Biochemist: We have an antibody Fv and its target, the ribonuclease P protein component from Prevotellaceae.

Target: MSTSDFPRRYTFGKPEHLCLERDINQLFSSRQKSIIAFPLRLLMLVVPYSGSGPHAKVLISVSKRHFKHAVDRNRAKRQVREAYRLQKHRLLEHIPEQSAVHLAFIWLSDDPMPSDLVHKRMLTLLNRAADRLQMGEAPQSTPQ

Starting design: VH: EVQLVESGGGLVKPGGSLKLSCAASGFTISSYAMSWVRQTPEKRLEWVAMITLRRGRKYYPDSVKGRFTISRDNAKNTLYLQMSSLRSEDTAMYYCARSKSSWSLDYWGQGTLVTVSS VL: DIQMTQSPASQSASLGESVTITCLASQTIYGNLAWYQQKPGKSPQLLIYAADDLADGVPSRFSGSGSGTKFSFKISSLQAEDFVSYYCQQNLGYPYTFGGGTKLEIK

The two are predicted to dock like this:
Amino acid sequence: MSTSDFPRRYTFGKPEHLCLERDINQLFSSRQKSIIAFPLRLLMLVVPYSGSGPHAKVLISVSKRHFKHAVDRNRAKRQVREAYRLQKHRLLEHIPEQSAVHLAFIWLSDDPMPSDLVHKRMLTLLNRAADRLQMGEAPQSTPQ
Amino acid sequence: EVQLVESGGGLVKPGGSLKLSCAASGFTISSYAMSWVRQTPEKRLEWVAMITLRRGRKYYPDSVKGRFTISRDNAKNTLYLQMSSLRSEDTAMYYCARSKSSWSLDYWGQGTLVTVSS
Amino acid sequence: DIQMTQSPASQSASLGESVTITCLASQTIYGNLAWYQQKPGKSPQLLIYAADDLADGVPSRFSGSGSGTKFSFKISSLQAEDFVSYYCQQNLGYPYTFGGGTKLEIK
Repeated sequence: MSTSDFPRRYTFGKPEHLCLERDINQLFSSRQKSIIAFPLRLLMLVVPYSGSGPHAKVLISVSKRHFKHAVDRNRAKRQVREAYRLQKHRLLEHIPEQSAVHLAFIWLSDDPMPSDLVHKRMLTLLNRAADRLQMGEAPQSTPQ
Repeated sequence: EVQLVESGGGLVKPGGSLKLSCAASGFTISSYAMSWVRQTPEKRLEWVAMITLRRGRKYYPDSVKGRFTISRDNAKNTLYLQMSSLRSEDTAMYYCARSKSSWSLDYWGQGTLVTVSS
Repeated sequence: DIQMTQSPASQSASLGESVTITCLASQTIYGNLAWYQQKPGKSPQLLIYAADDLADGVPSRFSGSGSGTKFSFKISSLQAEDFVSYYCQQNLGYPYTFGGGTKLEIK
């Protein structure tokens, strides 16, 4: 009679990508405040869970404005992807069963960054995002 | 004000059982991951159980797996640790603790002493 | 399991000095490290989370640094109340593990 083990996913597969134009437009037009931990910005929108698939879908954006060459943009995307992949459970455990989240990680720096810094800033973003989900629970749960 | 108050500790013989309680106030227990952490007489700290927020998944180190069960009663806002098949090495001060999003333990109770002795 | 090696086990120092305590992780934990203070007869209290973020109400003389496998905790300008015990903890993966502790004693 155990609850199912939530599998630890260190992968970042195609179902976890936020790729539908409608969903991307909804995320970027939302009035939710972004969370900033330089060199990254995080946008998060809570949506109803569809009933199947992952509870989080992610877009990673690195603009040509920051890096002229594609190899530099791809390195930054890889750094962000890796940092998210290894730490995403910090956020996933806070998502209510009936909800899902859409996320955009936006690169802000004109300079390349060390991977250790990107990992540390990702941890900051994921913790703050999880705090936002918890705050949505606390006022409803302790009325006076 | 956030408070955690443990109770239920005491003296028990090896092989015995004991149930610890942790009454929470100032926050809703199901909105946070909750842990039990013990401190041995040698002052070493050991995490021994965690229950996640909402879904309530339960995690244990191998040293207590199969013998300890963490649970919560959301209506009473209370965390529990059911301990069975107790051994002398389980002697410790048992703390309940709240994790926030960083999984760091931001609030701890005062502890309840469990002594496993013949 | 991720093992945390904390050093030194004890340290003597005088008021107004600075001390540094080190934790080594057996594998990378990125920045998933917390530091706790424990006064005699009391439960631990969180000082630092995410390697270098001060918890609310913690004086600025406390600081943390590091990433990967090596982490440092520093107290600048030691006060009388700082001569107590300190523990690190990794929280990247289960089981979450603590360092062995450091008892700070006044000379």

How does the antibody sit?

Structural biologist: Every structure and binding effect here is computed, not measured. Numbering is sequential along each chain, and residues without a chain label are the target's. Heavy-chain W103 rests against helical R90, E93 and H94, while heavy-chain R57 pairs with E93. Light-chain N32 and N91 hydrogen-bond to R90, and light-chain D52 forms a salt bridge with K120.

Biochemist: Step one is heavy-chain Y32Q with light-chain G31R/A50R. The tyrosine contacts Q134, and both small residues graze L123. What would you expect?

Structural biologist: Expect weaker binding, likely. No reliable pose emerges; the arginines may be too bulky and positive near K120. The parent sequence stays.

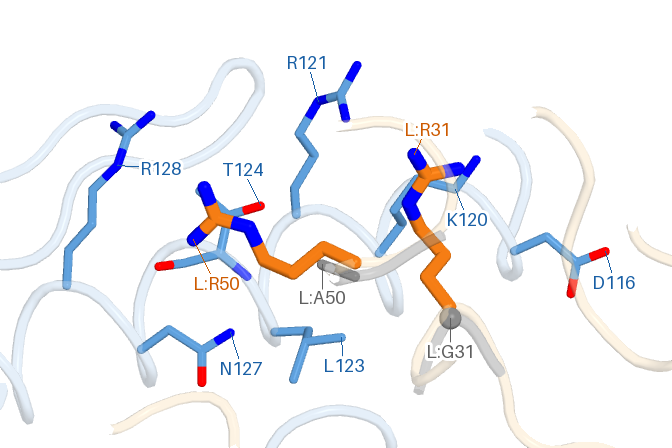
Light-chain G31R/A50R overlaid on the earlier pose near K120 and L123, with old side chains gray, new ones orange and target residues blue. Only one of the repeated predictions is pictured each time, with dashes for its possible hydrogen bonds; a bond that most other predictions lack is treated as absent in the text.

Biochemist: Rate light-chain N32H/L92W/Y94V. The asparagine bonds to R90 and contacts L123, the leucine's backbone bonds to H89, and the tyrosine meets R8.

Structural biologist: Predicted beneficial, so this becomes the parent sequence. Histidine keeps those partners and adds a bond to Q87, tryptophan covers L86, and valine meets F6. Both polar and hydrophobic contacts may contribute.

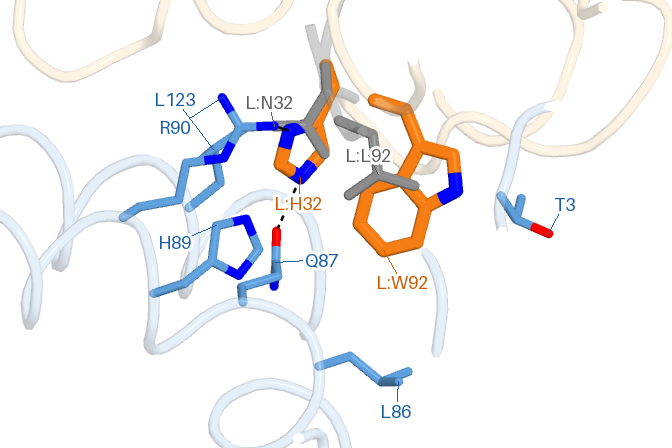
Light-chain N32H/L92W with L86, Q87, H89 and R90.

Biochemist: Heavy-chain S102A with light-chain D52E/Y96I: helps, hurts, or neutral? The serine's backbone bonds to R90, the aspartate pairs with K120 and R121, and the tyrosine brushes F6 and R8.

Structural biologist: Hurts, by prediction. The pose is uncertain, so contacts cannot explain it, though longer glutamate might misplace the charge.

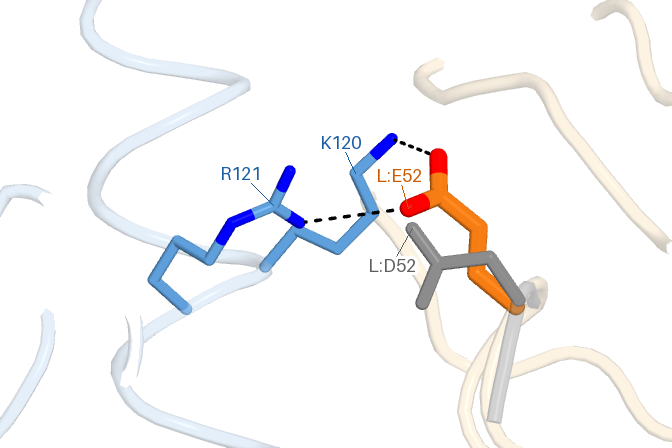
Light-chain D52E beside K120 and R121.

Biochemist: Would you keep heavy-chain S31R with light-chain V94I/Y96W? The serine's backbone bonds to Q134, the valine contacts F6, and the tyrosine skims F6 and R8.

Structural biologist: Either way; predicted binding hardly shifts, and the parent sequence stands. Arginine adds a salt bridge to E137, and both light-chain replacements contact F6. These contacts may be too peripheral to matter.

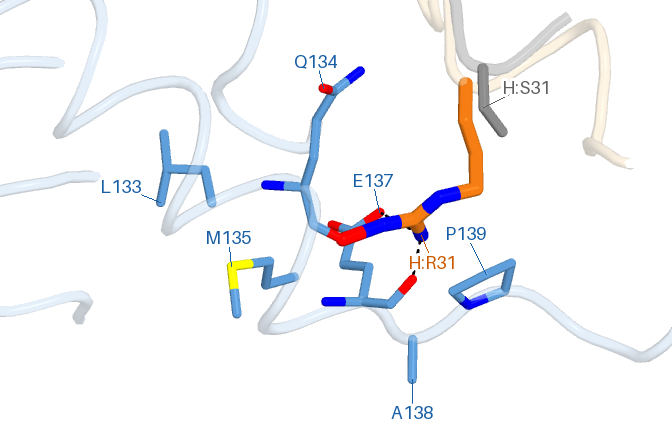
Heavy-chain S31R near Q134 and E137.

Biochemist: Should heavy-chain S101H with light-chain G31A bind worse than the parent sequence? The serine bonds to D131 and the N127 backbone and contacts A130; the glycine grazes K120 and L123.

Structural biologist: No, it is predicted to bind better, and both carry forward. Histidine retains the D131 bond and leans on N127, while alanine meets K120. Either could be filling spare room.

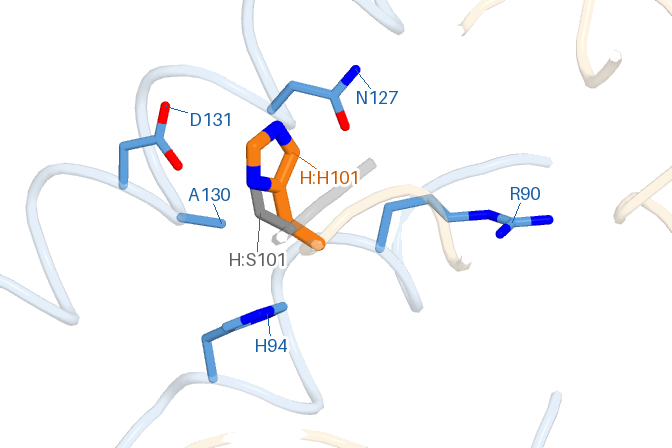
Heavy-chain S101H with N127, A130 and D131.

Biochemist: What would you expect from light-chain Y30G, where the ring lies against L86 and H119?

Structural biologist: Expect roughly unchanged binding. Glycine only skims H119, suggesting the ring contributes little. Tyrosine stays.

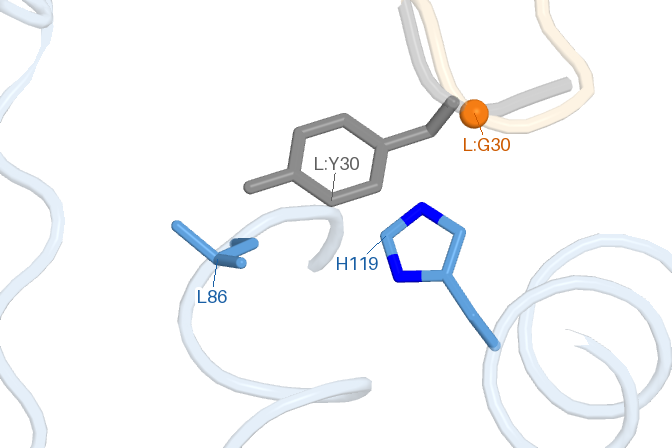
Light-chain Y30G beside L86 and H119.

Biochemist: Rate heavy-chain R54L with light-chain D53Q/N91Y. The arginine contacts P96, the aspartate brushes T124, and the asparagine's backbone bonds to R90.

Structural biologist: Very harmful in the prediction, with no dependable pose. Tyrosine might crowd the space around R90, but no substitution is isolated.

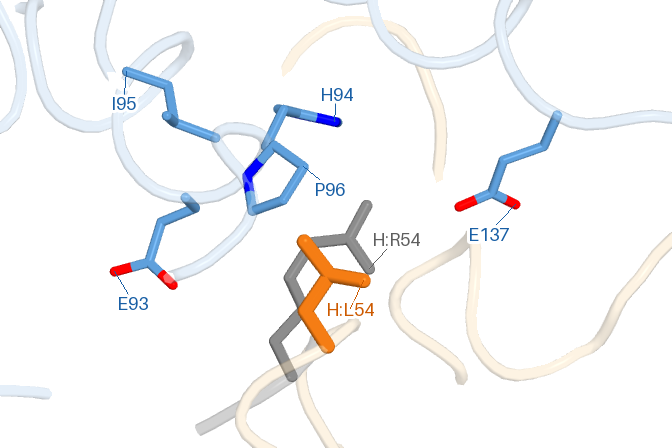
Heavy-chain R54L near E93, I95 and P96.

Biochemist: Heavy-chain H101S with light-chain H32N/V94Y restores three starting residues. The heavy-chain histidine engages N127 and D131, the light-chain histidine engages Q87, R90 and L123, and the valine grazes T3 and F6. Helps, hurts, or neutral?

Structural biologist: Hurts greatly, as modelled. Serine bonds to N127 and D131, but asparagine holds only R90 and tyrosine finds no steady partner. Losing the histidines' packing and the Q87 bond may explain it.

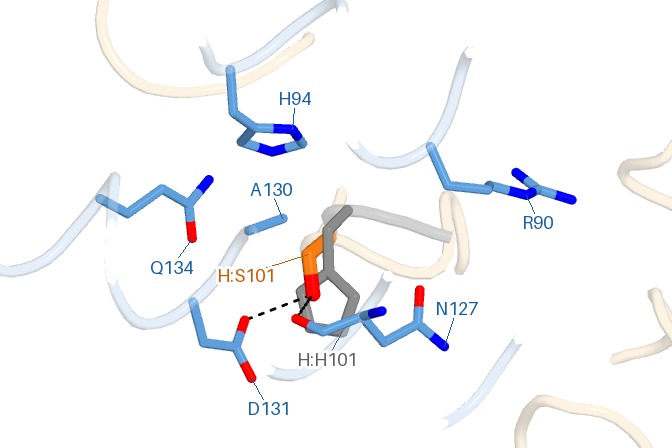
Heavy-chain H101S with N127 and D131.

Biochemist: Keep or drop heavy-chain L53M/Y59K with light-chain Y30A? The leucine contacts E93 and H94, the heavy-chain tyrosine D5 and F6, and the light-chain tyrosine L86 and H119.

Structural biologist: Drop it; predicted binding suffers. Methionine retains only H94, while lysine and alanine scarcely reach the target. Since removing the light-chain ring alone is tolerated, the heavy-chain substitutions are the likelier cause.

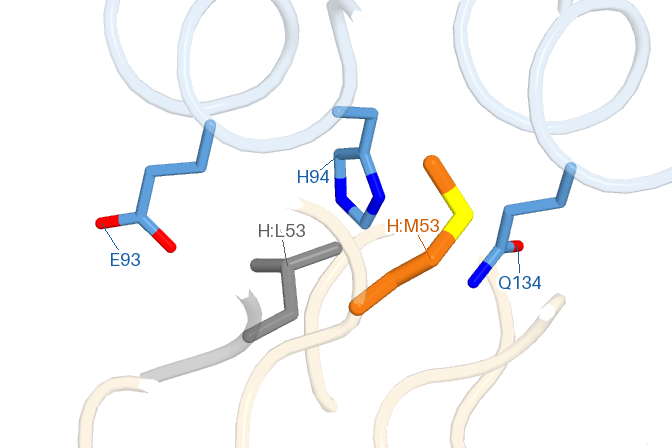
Heavy-chain L53M beside E93 and H94.

Biochemist: Should heavy-chain A33I with light-chain N91D bind worse? The alanine has no steady contact; the asparagine's backbone bonds to R90.

Structural biologist: No, it is predicted to bind about the same, so neither is adopted. Isoleucine reaches E93 and aspartate adds a salt bridge to R90. The cost of shedding water from charged groups may cancel the gain.

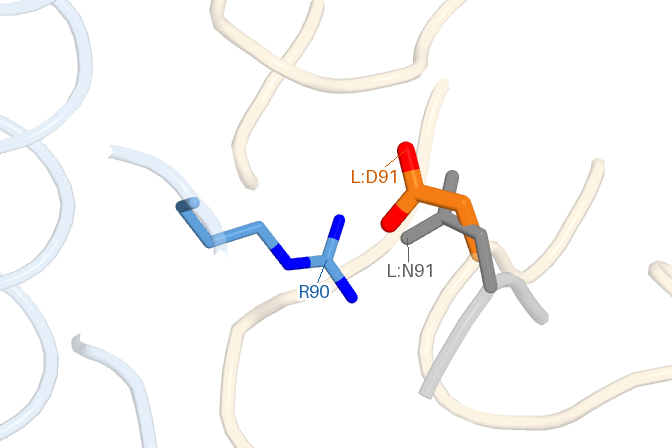
Light-chain N91D beside R90.

Biochemist: What would you expect from heavy-chain S31T/R55I with light-chain N91Y? The serine and asparagine backbones bond to Q134 and R90 respectively; the arginine has no regular partner.

Structural biologist: Expect much weaker binding, likely. Both backbone bonds survive and isoleucine stays unengaged, but light-chain H32 loses its Q87 bond. Light-chain N91Y also appears in step seven, which makes its bulk a suspect without proving it.

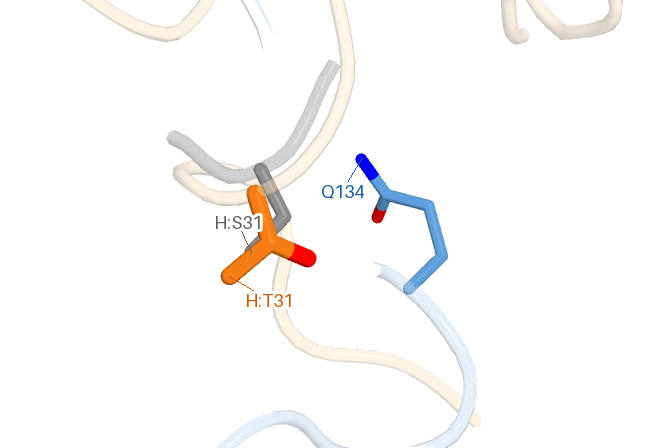
Heavy-chain S31T beside Q134.

Biochemist: Rate heavy-chain R55G, replacing that same unengaged arginine.

Structural biologist: Predicted beneficial, and it joins the parent sequence. Glycine makes no steady contact either, but neighbouring heavy-chain R54 gains E93. Glycine's backbone freedom, which isoleucine lacks, may let the loop settle.

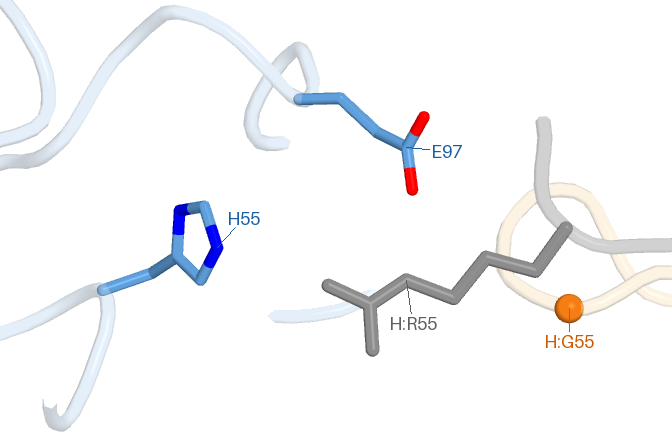
Heavy-chain R55G near the target's H55 and E97.

Biochemist: Heavy-chain H101R: helps, hurts, or neutral? The histidine lies against N127 and D131, hydrogen-bonding to the latter.

Structural biologist: Hurts, the prediction says. Arginine still contacts N127 and forms a salt bridge with D131, but no longer nestles against that aspartate. A compact ring seems to matter more here than charge.

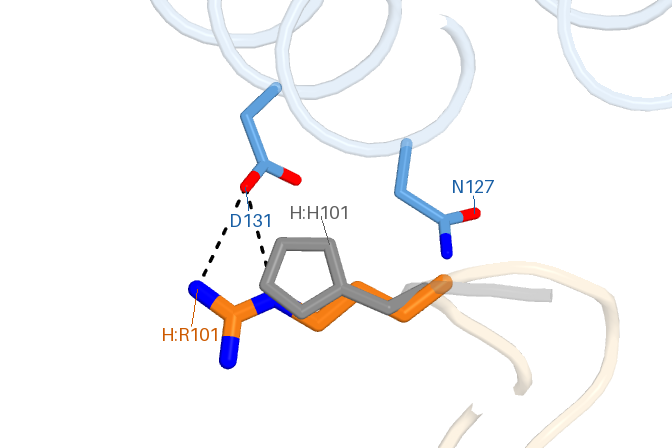
Heavy-chain H101R with N127 and D131.

Biochemist: Would you keep heavy-chain S31N/Y32N/R54H? The serine and tyrosine engage Q134; the arginine contacts H55, E93 and E97 and bonds to the I95 backbone.

Structural biologist: Either way; computed binding is about level, so the parent sequence remains. Both asparagines bond to Q134 and histidine preserves the I95 bond, perhaps making up for lost packing.

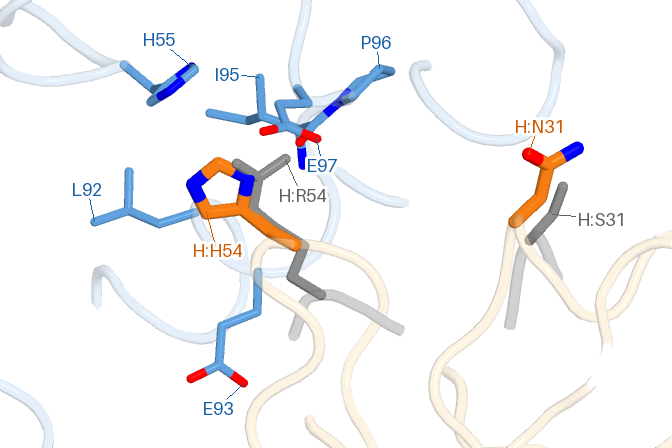
Heavy-chain S31N/R54H with the target's H55, E93, I95 and E97.

Biochemist: Should heavy-chain S99L with light-chain D52S bind worse? The serine lacks a steady contact; the aspartate pairs with K120.

Structural biologist: Yes, it is predicted to bind worse. Leucine finds no partner and the new serine merely brushes K120. The lost salt bridge is the plausible cause, though leucine could also disturb its loop.

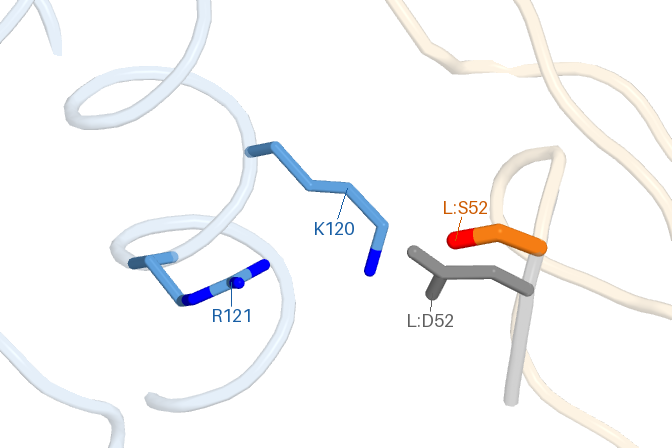
Light-chain D52S beside K120 and R121.

Biochemist: What would you expect from light-chain H32T/N91D/G93N? The histidine engages Q87, R90 and L123, the asparagine's backbone bonds to R90, and the glycine has no steady partner.

Structural biologist: Expect much stronger binding, probably; all three carry forward. Threonine keeps L123, aspartate forms a salt bridge with R90, and the new asparagine grazes Y10. Heavy-chain L53 gains a backbone bond with E93 and contacts with I95 and P96, though some other heavy-chain contacts go. The same aspartate brings no gain in step ten, so smaller threonine may be letting it pair better with R90.

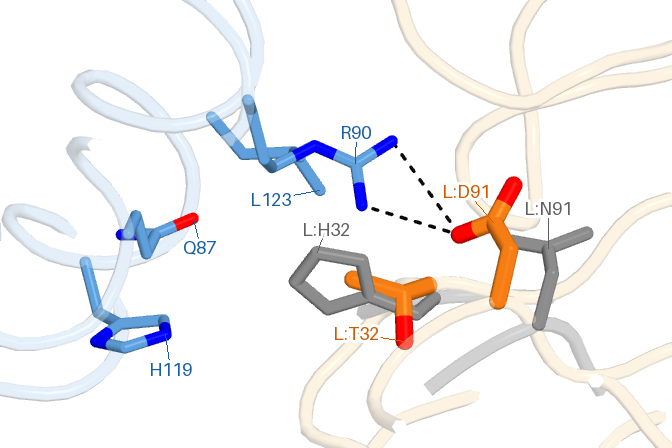
Light-chain H32T/N91D with Q87, R90 and L123.

Biochemist: Rate heavy-chain R54Q/G55H/S102R. The arginine engages the target's H55, E93 and I95, the glycine's backbone bonds to E97, and the serine bonds to R90 and H94.

Structural biologist: Predicted very harmful. Glutamine loses the target's H55, histidine contacts E97 without the bond, and the new arginine trades the H94 bonds for a D131 salt bridge. Heavy-chain L53 also loses its E93 backbone bond. Added bulk may displace both loops.

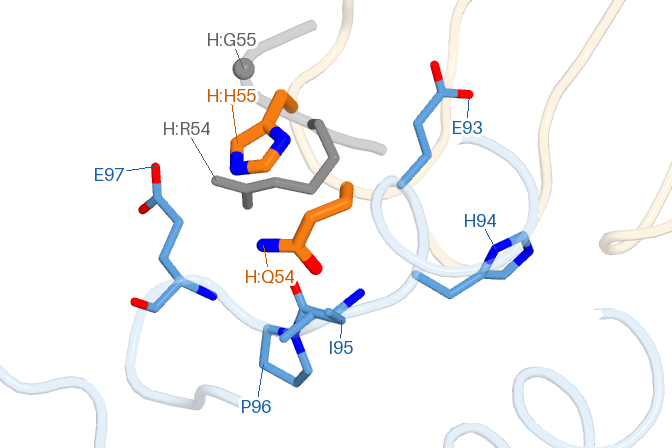
Heavy-chain R54Q/G55H near E93 through E97, with the old binder overlaid on the new pose.

Biochemist: Which design comes out best?

Structural biologist: The one from step sixteen, predicted to bind far better than the start, with a confidently modelled interface. It carries heavy-chain R55G/S101H and light-chain G31A/N32T/N91D/L92W/G93N/Y94V.

Final design: VH: EVQLVESGGGLVKPGGSLKLSCAASGFTISSYAMSWVRQTPEKRLEWVAMITLRGGRKYYPDSVKGRFTISRDNAKNTLYLQMSSLRSEDTAMYYCARSKHSWSLDYWGQGTLVTVSS VL: DIQMTQSPASQSASLGESVTITCLASQTIYATLAWYQQKPGKSPQLLIYAADDLADGVPSRFSGSGSGTKFSFKISSLQAEDFVSYYCQQDWNVPYTFGGGTKLEIK

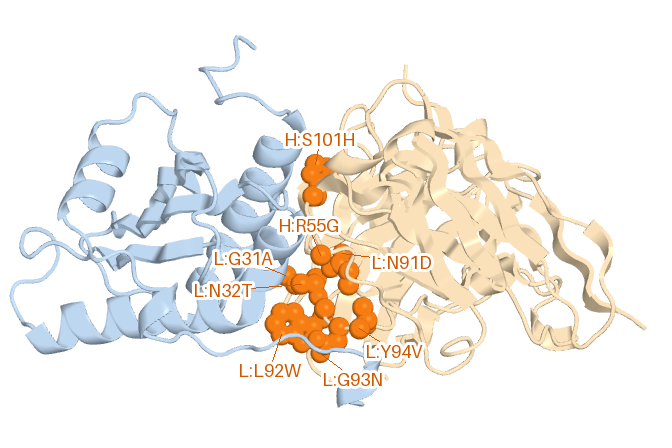
The final complex, with the target pale blue, the binder pale orange and side chains differing from the start as orange spheres.

Biochemist: What does this target want from a binder?

Structural biologist: The predictions favor acidic partners for its basic residues: light-chain D52 for K120, and light-chain D91, accompanied by light-chain T32 and N93, for R90. Small light-chain A31 and A50 fit against K120 and L123, while heavy-chain W103 and light-chain W92 lay broad rings on the helices. They favor compact hydrogen-bonding residues at heavy-chain H101 and S102, facing D131 and H94. Heavy-chain L53, R54 and Y59 gather around E93, with flexible glycine preferred at heavy-chain 55.

They argue against arginine at heavy-chain 101 and, less certainly because those substitutions come in groups, against bulk at light-chain 31, 50 and 91 or heavy-chain 55 and 102. An added salt bridge does not by itself ensure better predicted binding; the surrounding side chains apparently have to fit too.